# Substitutions in a nanobody against a fungal 2EXR domain-containing protein

The target is a 2EXR domain-containing protein from Purpureocillium lilacinum.

Target sequence: MATFERFPLLPLELRQRVWELTVEPRLVEVRFKLDHDENPDGKPKALHVTSSTPVPATLHTCREARTHGLSMYQRAFTIGAEPRYVWVNYEMDTISVGDTSLSLIDAEKLLIRRLRTERAGIGVFETHTQGDGMSASFMRIG

Starting nanobody, numbered sequentially along the chain: EVQLVESGGGLVQAGGSLRLSCVASGITLSNNVVAWYRQPPGNERDWVATIYRGLIGYADSVKGRFTVSRDNAKNTLYLQMNSLEPEDTATYYCWDNKAGIWGQGTLVTVSS

Folding the sequences together gives this model.
């Protein structure tokens, strides 16, 4: 994408269409670094989010790509004493939280349309929420 | 350059009401995930409410008492807080996910 030599010569509308076509659904892994050992009341506290999912290319390819990427992605999962974040597209991405307590994603969970969770000894599940979150489907996928 | 400025905090009796405002400059709030968080004294920041396009969500502890809204023409996020309880005492922060910034906060103190 960024190596197309004639790309800057295209009209802006066509360049924006190219950036739009580079945005694709991802599986975004969301986990948390916790501090169980320093919480005397036994309630886990998050230090920050962690993720092995790469930052979307549009956010670091060039300034024009980053401007488009910022219209498509939001910073998320900022809870914790040492806040970090993960880039997500709530419309397209599937968010995988493993067996993370859903209380750690209260702010984001109403926005997540495709949520993947795990239950130890039971399986891996996905919830798909339609439109404005008024309807949902639930399925086991492993 | 990009700033969020909260206002409207103060001292209020339990059962009272306050309206908080967050005015954005250098960034447009429309179509962003924008939210209110609060930090009680000596505690972590807690999520309060989020607005994103047609979706509005509230923490369980504030449902039915707090209302978030956005005025796109004024680039301002609001939090109407009713039936305030002493547990609502905190510094309230505005958050914009796209810019990744917090405001400086506005203190709300609810006396019993």
């Amino acid at each position: 994408m960024a190596t197309f030599e004639r790309f800057p010569l295209l009209p802006l509308e066509l360049r924006q269409r190219v950036w739009e076509l580079t945005v694709e659904p991802r599986l975004v892994e969301v986990r948390f670094k916790l501090d169980h050992d320093e919480n005397p009341d036994g309630k886990p506290k998050a230090l920050h989010v962690t993720s092995s999912t790469p930052v979307p290319a549009t956010l670091h390819t060039c300034r024009e790509a980053r401007t488009h990427g910022l219209s498509m992605y939001q910073r998320a999962f900022t809870i914790g004493a040492e806040p970090r974040y993960v880039w997500v597209n709530y419309e397209m991405d599937t968010i995988s939280v493993g067996d993370t307590s859903l209380s750690l994603i209260d702010a984001e969970k109403l926005l997540i349309r495709r949520l993947r969770t795990e239950r130890a000894g039971i399986g891996v599940f996905e919830t798909h929420t339609q439109g404005d979150g008024m309807s949902a489907s639930f399925m086991r996928i492993g | 350059e990009v700033q969020l400025v909260e206002s409207g905090g103060g001292l209020v009796q339990a059962g009272g009401s306050l309206r908080l405002s967050c005015v954005a400059s250098g960034i447009t709030l429309s179509n962003n995930v924008v939210a209110w968080y609060r930090q009680p004294p000596g505690n972590e920041r807690d999520w309060v409410a989020t607005i994103y396009r047609g979706l509005i969500g509230y923490a369980d502890s504030v449902k039915g008492r707090f209302t978030v809204s956005r005025d796109n023409a004024k680039n301002t996020l609001y939090l109407q807080m009713n039936s305030l309880e002493p547990e609502d005492t905190a510094t309230y922060y505005c958050w914009d996910n796209k810019a990744g910034i917090w405001g400086q906060g506005t203190l709300v103190t609810v006396s019993s």

All structures and binding effects described here come from prediction, and none from measurement.

## 1. G to L at position 57

The first candidate changes G to L at position 57, in the nanobody's CDR2 loop, and is predicted to weaken binding greatly. The glycine only grazes target L110, and with leucine the nanobody cannot be placed reliably on the target. Leucine may be too large for the site, though there are no new contacts to confirm this. The starting design remains the current lead.

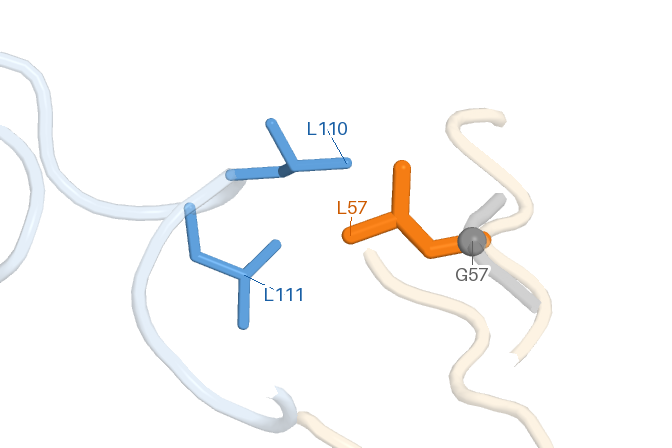
G to L at position 57, with the old residue in gray, the new side chain in orange, and target L110 and L111 in blue. Here and below, any dashes link polar atoms that lie close in one sampled model; some don't hold up in repeat predictions, and the text doesn't count them.

## 2. V to L at position 33 and K to L at position 98

Pairing V to L at position 33, in CDR1, with K to L at position 98, in CDR3, is computed to be favorable. V33 rests against target Q74, Y90 and L111 and hydrogen-bonds to Q74 through its backbone, whereas L33 only brushes Q74 and L111. L98 keeps the lysine's backbone hydrogen bond to target R75 but loses its contact with L70.

Elsewhere, binder E44 gains contact with target K45 and G80, and binder W95 with target R75. Binder R53 loses its salt bridge to target E91, binder Y52 its contact with target Y90, and binder N97 its backbone-to-backbone bond with target R75. The nanobody seems to settle differently, and neither substitution can take the credit alone. Both enter the current lead.

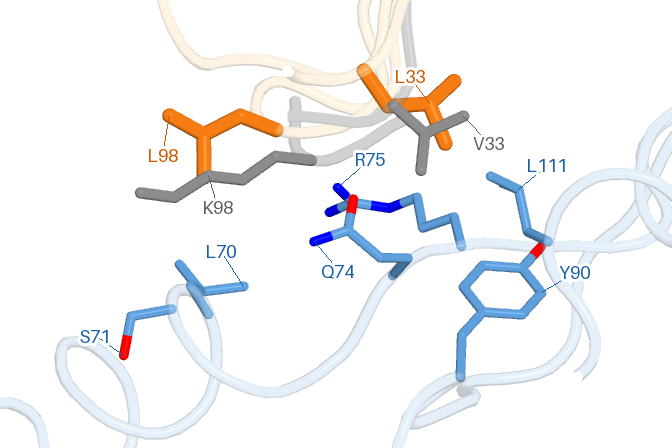
V to L at position 33 and K to L at position 98, with target L70, S71, Q74, R75, Y90 and L111.

## 3. L to N at position 33

Changing L to N at position 33 is predicted to strengthen binding. The leucine's faint contacts with target Q74 and L111 give way to a hydrogen bond with Q74, while binder L55 eases away from target L111. An amide can both donate and accept hydrogen bonds, which probably makes asparagine a better partner for glutamine than a hydrocarbon side chain is. N33 is carried forward.

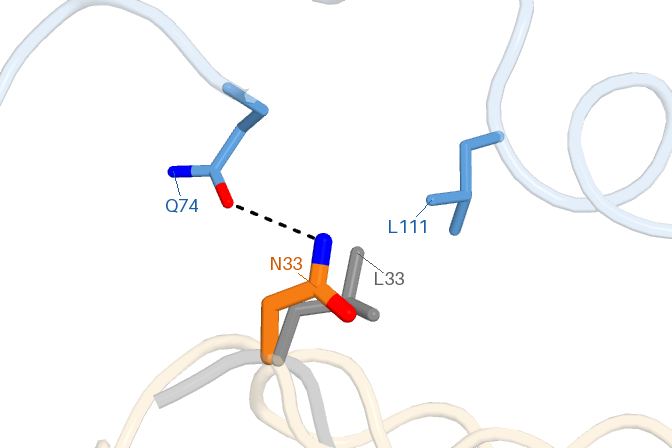
L to N at position 33, beside target Q74 and L111.

## 4. G to R at position 100

The substitution of G to R at position 100, in CDR3, is predicted to be strongly deleterious. Glycine lies just within reach of target R75, and the arginine candidate has no dependable bound model. Crowding and repulsion between positive charges are plausible causes, but both are inferences. The current lead keeps G100.

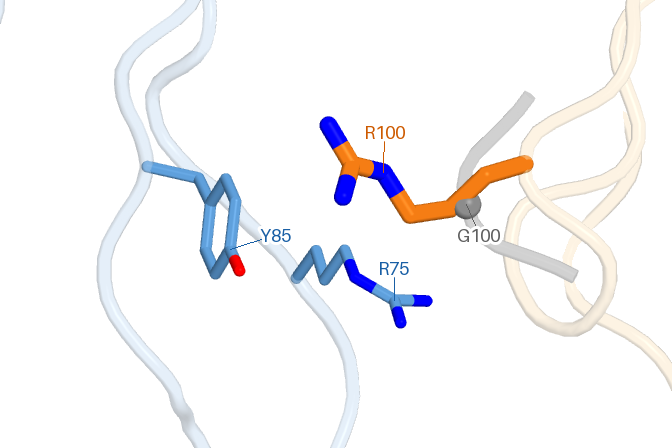
G to R at position 100, with target R75 and Y85.

## 5. L to F at position 55 and L to P at position 98

This candidate combines L to F at position 55, in CDR2, with L to P at position 98, in CDR3, and is computed to be highly unfavorable. L55 skims target L110, L111, G131 and D132, while the phenyl ring sits more firmly against L111 and D132. P98 retains the backbone hydrogen bond to target R75, but binder W102 loses contact with target T78.

Proline may constrain CDR3 awkwardly, or the ring may be a poor neighbor for the charged D132. The two effects cannot be separated, and neither substitution is kept.

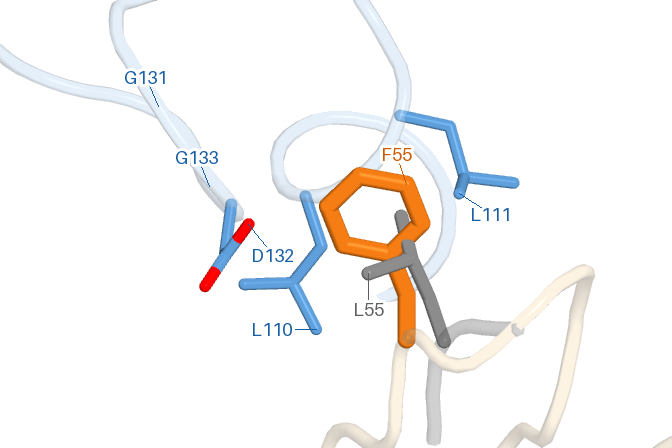
L to F at position 55, among target L110, L111, G131, D132 and G133.

## 6. N to H at position 33 and G to Y at position 100

Together, N to H at position 33 and G to Y at position 100 are predicted to weaken binding. Histidine preserves the hydrogen bond to target Q74, and tyrosine lies against target R75 and Y85, where glycine offers almost nothing.

The losses appear in the nanobody's framework: Y37 gives up its hydrogen bond to target T78, E44 its contact with target G80, and R45 its backbone-to-backbone bond with that same glycine. Making room for the ring may pull the framework away, although this pair does not isolate the cause. The current lead is unchanged.

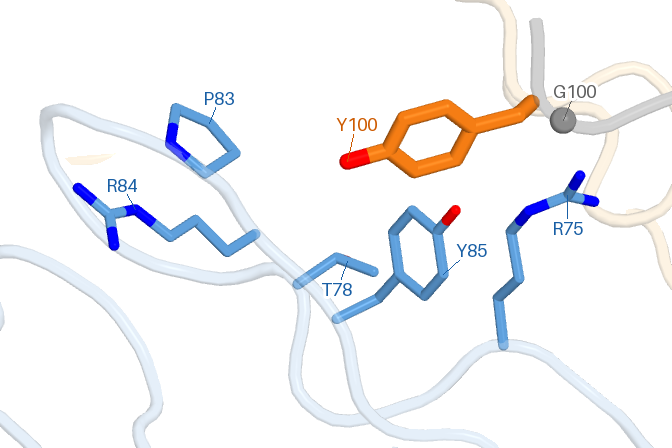
G to Y at position 100, with target R75, T78, P83, R84 and Y85.

## 7. L to K at position 55 and N to E at position 97

Introducing L to K at position 55 alongside N to E at position 97, in CDR3, is predicted to be severely deleterious. In the current lead, N97 nestles against target Q74 and R75, bonding through its backbone to R75 and through its side chain to the R75 backbone. L55 makes only light contacts.

The candidate yields no trustworthy bound arrangement. Glutamate cannot donate a side-chain hydrogen bond as asparagine does, and lysine may be ill suited to target L110 and L111, so either could contribute. Both are dropped.

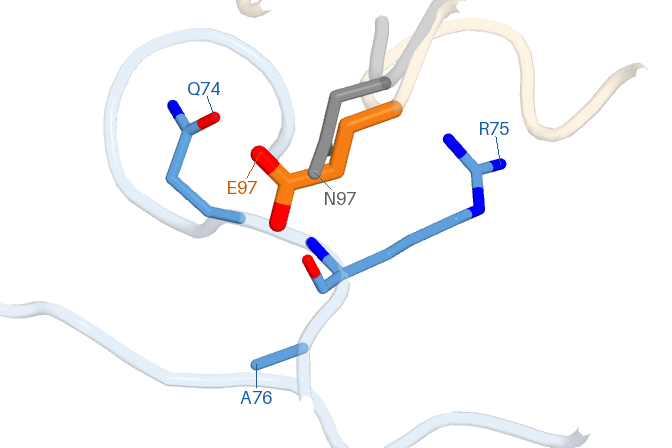
N to E at position 97, with the candidate overlaid on the earlier design's pose beside target Q74, R75 and A76.

## 8. N to Q at position 33

Exchanging N to Q at position 33 is predicted to be neutral. Both amides hydrogen-bond to target Q74, which suggests that this site tolerates an extra methylene group while the polar pairing survives. With no clear gain, N33 stays.

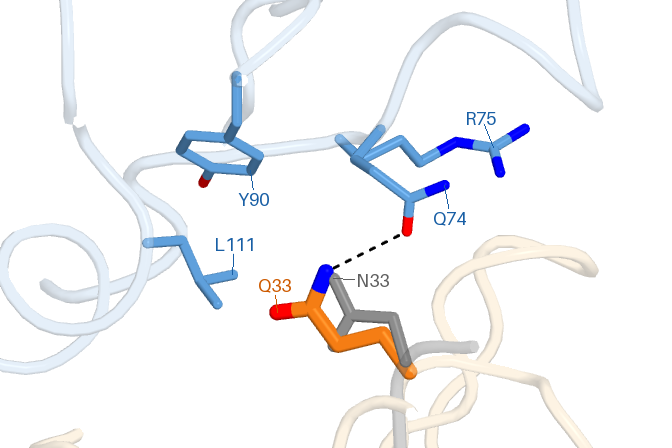
N to Q at position 33, with target Q74, R75, Y90 and L111.

## 9. L to N at position 55 and N to S at position 97

A candidate carrying L to N at position 55 and N to S at position 97 is computed to be very unfavorable. N55 leans on target L111, which leucine only skims. S97 keeps its backbone bond to target R75 but lacks the asparagine's side-chain bond and close fit against Q74 and R75. Binder R45 also loses its backbone bond to target G80.

Serine may be too short to replace the amide, but position 55 could share the blame. Neither substitution is retained.

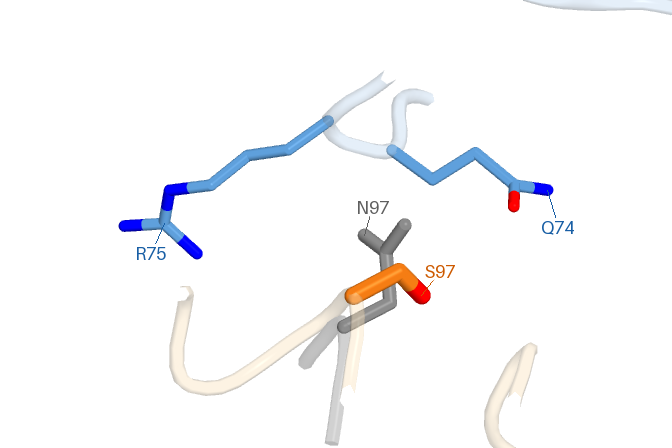
N to S at position 97, beside target Q74 and R75.

## 10. A to V at position 99

Going from A to V at position 99, in CDR3, is predicted to weaken binding. Both residues make only glancing contact with target R75, so the added methyl groups gain nothing evident, while binder W102 loses contact with target T78. The branched side chain may nudge the loop and the framework that follows it. A99 remains.

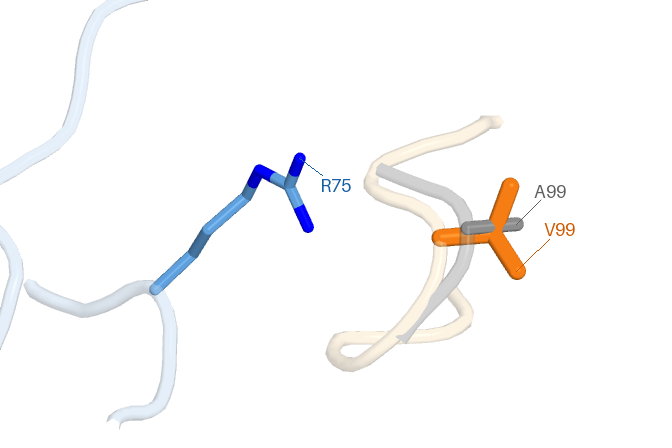
A to V at position 99, near target R75.

## 11. G to V at position 57

The substitution of G to V at position 57 is predicted to leave binding about the same. Valine turns a marginal contact with target L110 into a snug hydrophobic one. Binder G42 gains a backbone hydrogen bond to target K45, and binder Y52 reaches target Y90 and bonds to target E91. In exchange, binder N43 loses its hydrogen bond to target K45, and binder E44 its contact with target A81.

These changes seem to cancel. The site evidently has room for a compact side chain, so the trouble with leucine may be its length or shape. The current lead keeps G57.

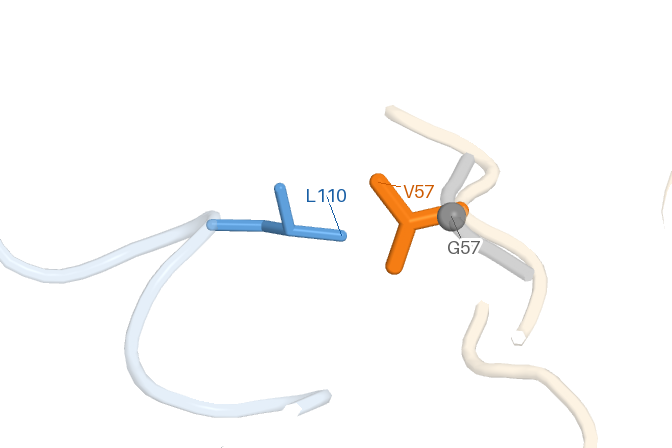
G to V at position 57, next to target L110.

## 12. N to Q at position 97

Changing N to Q at position 97 is predicted to weaken binding sharply. Glutamine keeps the hydrogen bonds with target R75 and the contact with Q74, but no longer fits closely against R75. Binder R45 gains a hydrogen bond to the backbone of target T78.

These modest differences do not explain so large an effect, though the longer side chain may hold its bonds only under strain. The same exchange is tolerated at position 33, so how conservative a substitution is depends on its site. N97 stays.

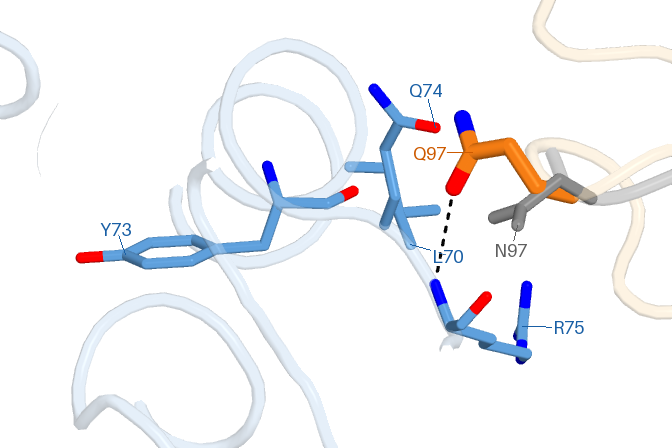
N to Q at position 97, with target L70, Y73, Q74 and R75.

## 13. Y to S at position 52

The candidate with Y to S at position 52, in CDR2, is computed to be strongly unfavorable. Tyrosine spans target Q74 and L111, whereas serine reaches only L111. Removing the ring probably leaves this patch poorly covered, and the current lead retains Y52.

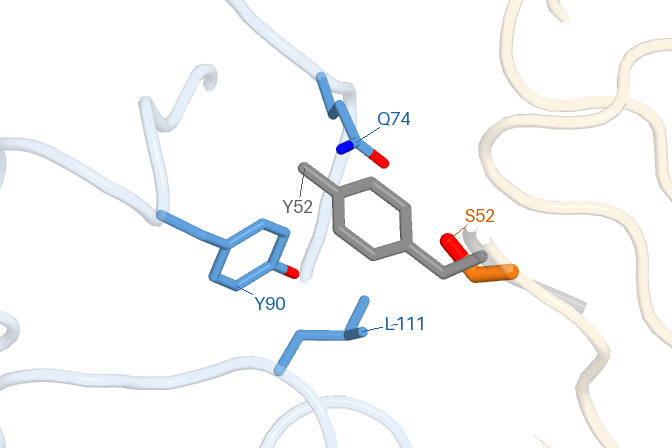
Y to S at position 52, with target Q74, Y90 and L111.

## 14. Y to W at position 52

Changing Y to W at position 52 is predicted to be beneficial. Tryptophan preserves the tyrosine's contacts with target Q74 and L111 and extends to Y90. The order of serine, tyrosine and tryptophan suggests that this largely nonpolar patch rewards a broad aromatic surface. W52 joins the current lead.

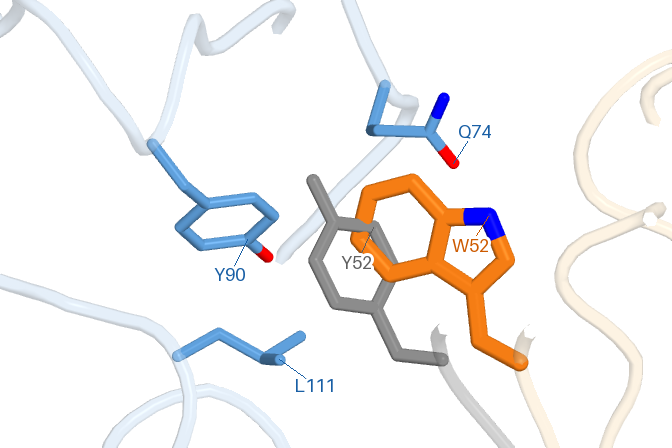
Y to W at position 52, with target Q74, Y90 and L111.

## 15. G to Y at position 100

Made alone, G to Y at position 100 is predicted to be highly deleterious. Tyrosine again replaces a faint touch on target R75 with close contact to R75 and Y85, and binder T50 now meets target L110. Yet binder Y37 again loses its bond to target T78, and binder E44 and R45 their hold on target G80.

This ties the framework losses in candidate 6 to the tyrosine, and suggests that a local gain can cost more elsewhere in the interface. G100 is kept.

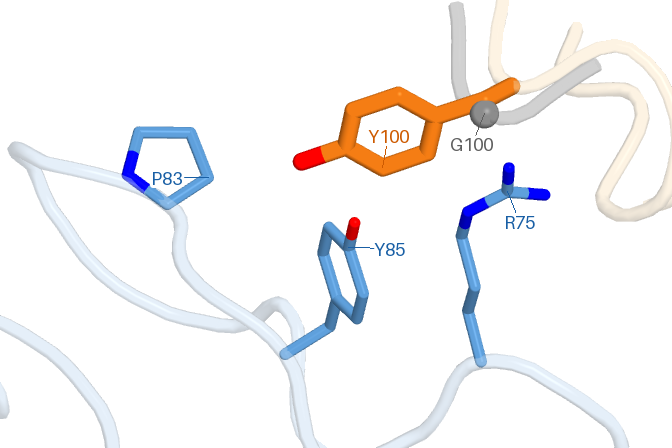
G to Y at position 100, with target R75, P83 and Y85.

## The resulting design and what the target favors

Candidate 14 is the best overall and is predicted to bind much more strongly than the starting nanobody. It carries V to N at position 33, Y to W at position 52 and K to L at position 98.

Final sequence: EVQLVESGGGLVQAGGSLRLSCVASGITLSNNNVAWYRQPPGNERDWVATIWRGLIGYADSVKGRFTVSRDNAKNTLYLQMNSLEPEDTATYYCWDNLAGIWGQGTLVTVSS

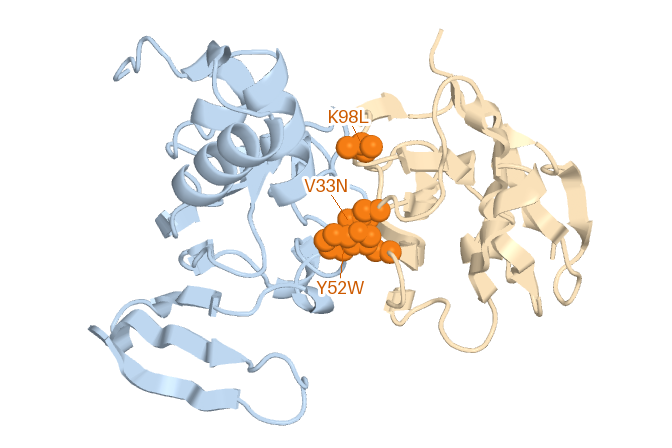
The whole final complex, with the target in pale blue, the binder in pale orange and the side chains that differ from the start as orange spheres.

The predictions favor an amide at binder position 33 to hydrogen-bond with target Q74, and a large aromatic residue at position 52 to cover target Q74, Y90 and L111. At position 97 they favor asparagine, fitted against target R75 and its backbone. Binder W95 lies against target R75 and T78. Binder L98 bonds through its backbone to target R75 and, in the final model, contacts target L70, although its own benefit is never isolated.

The modelled interface also relies on the framework. Binder Y37 and W102 meet target T78, binder W47 covers target D106, A107 and L110, and binder G42, E44 and R45 together engage target K45, G80, A81 and P83.

The predictions favor preserving these contacts and keeping binder positions 99 and 100 small. They disfavor leucine at position 57, serine at position 52 and even a slightly longer amide at position 97. Substitutions at position 55 and proline at position 98 appear only in unfavorable pairs, so they call for caution while their separate effects remain unknown.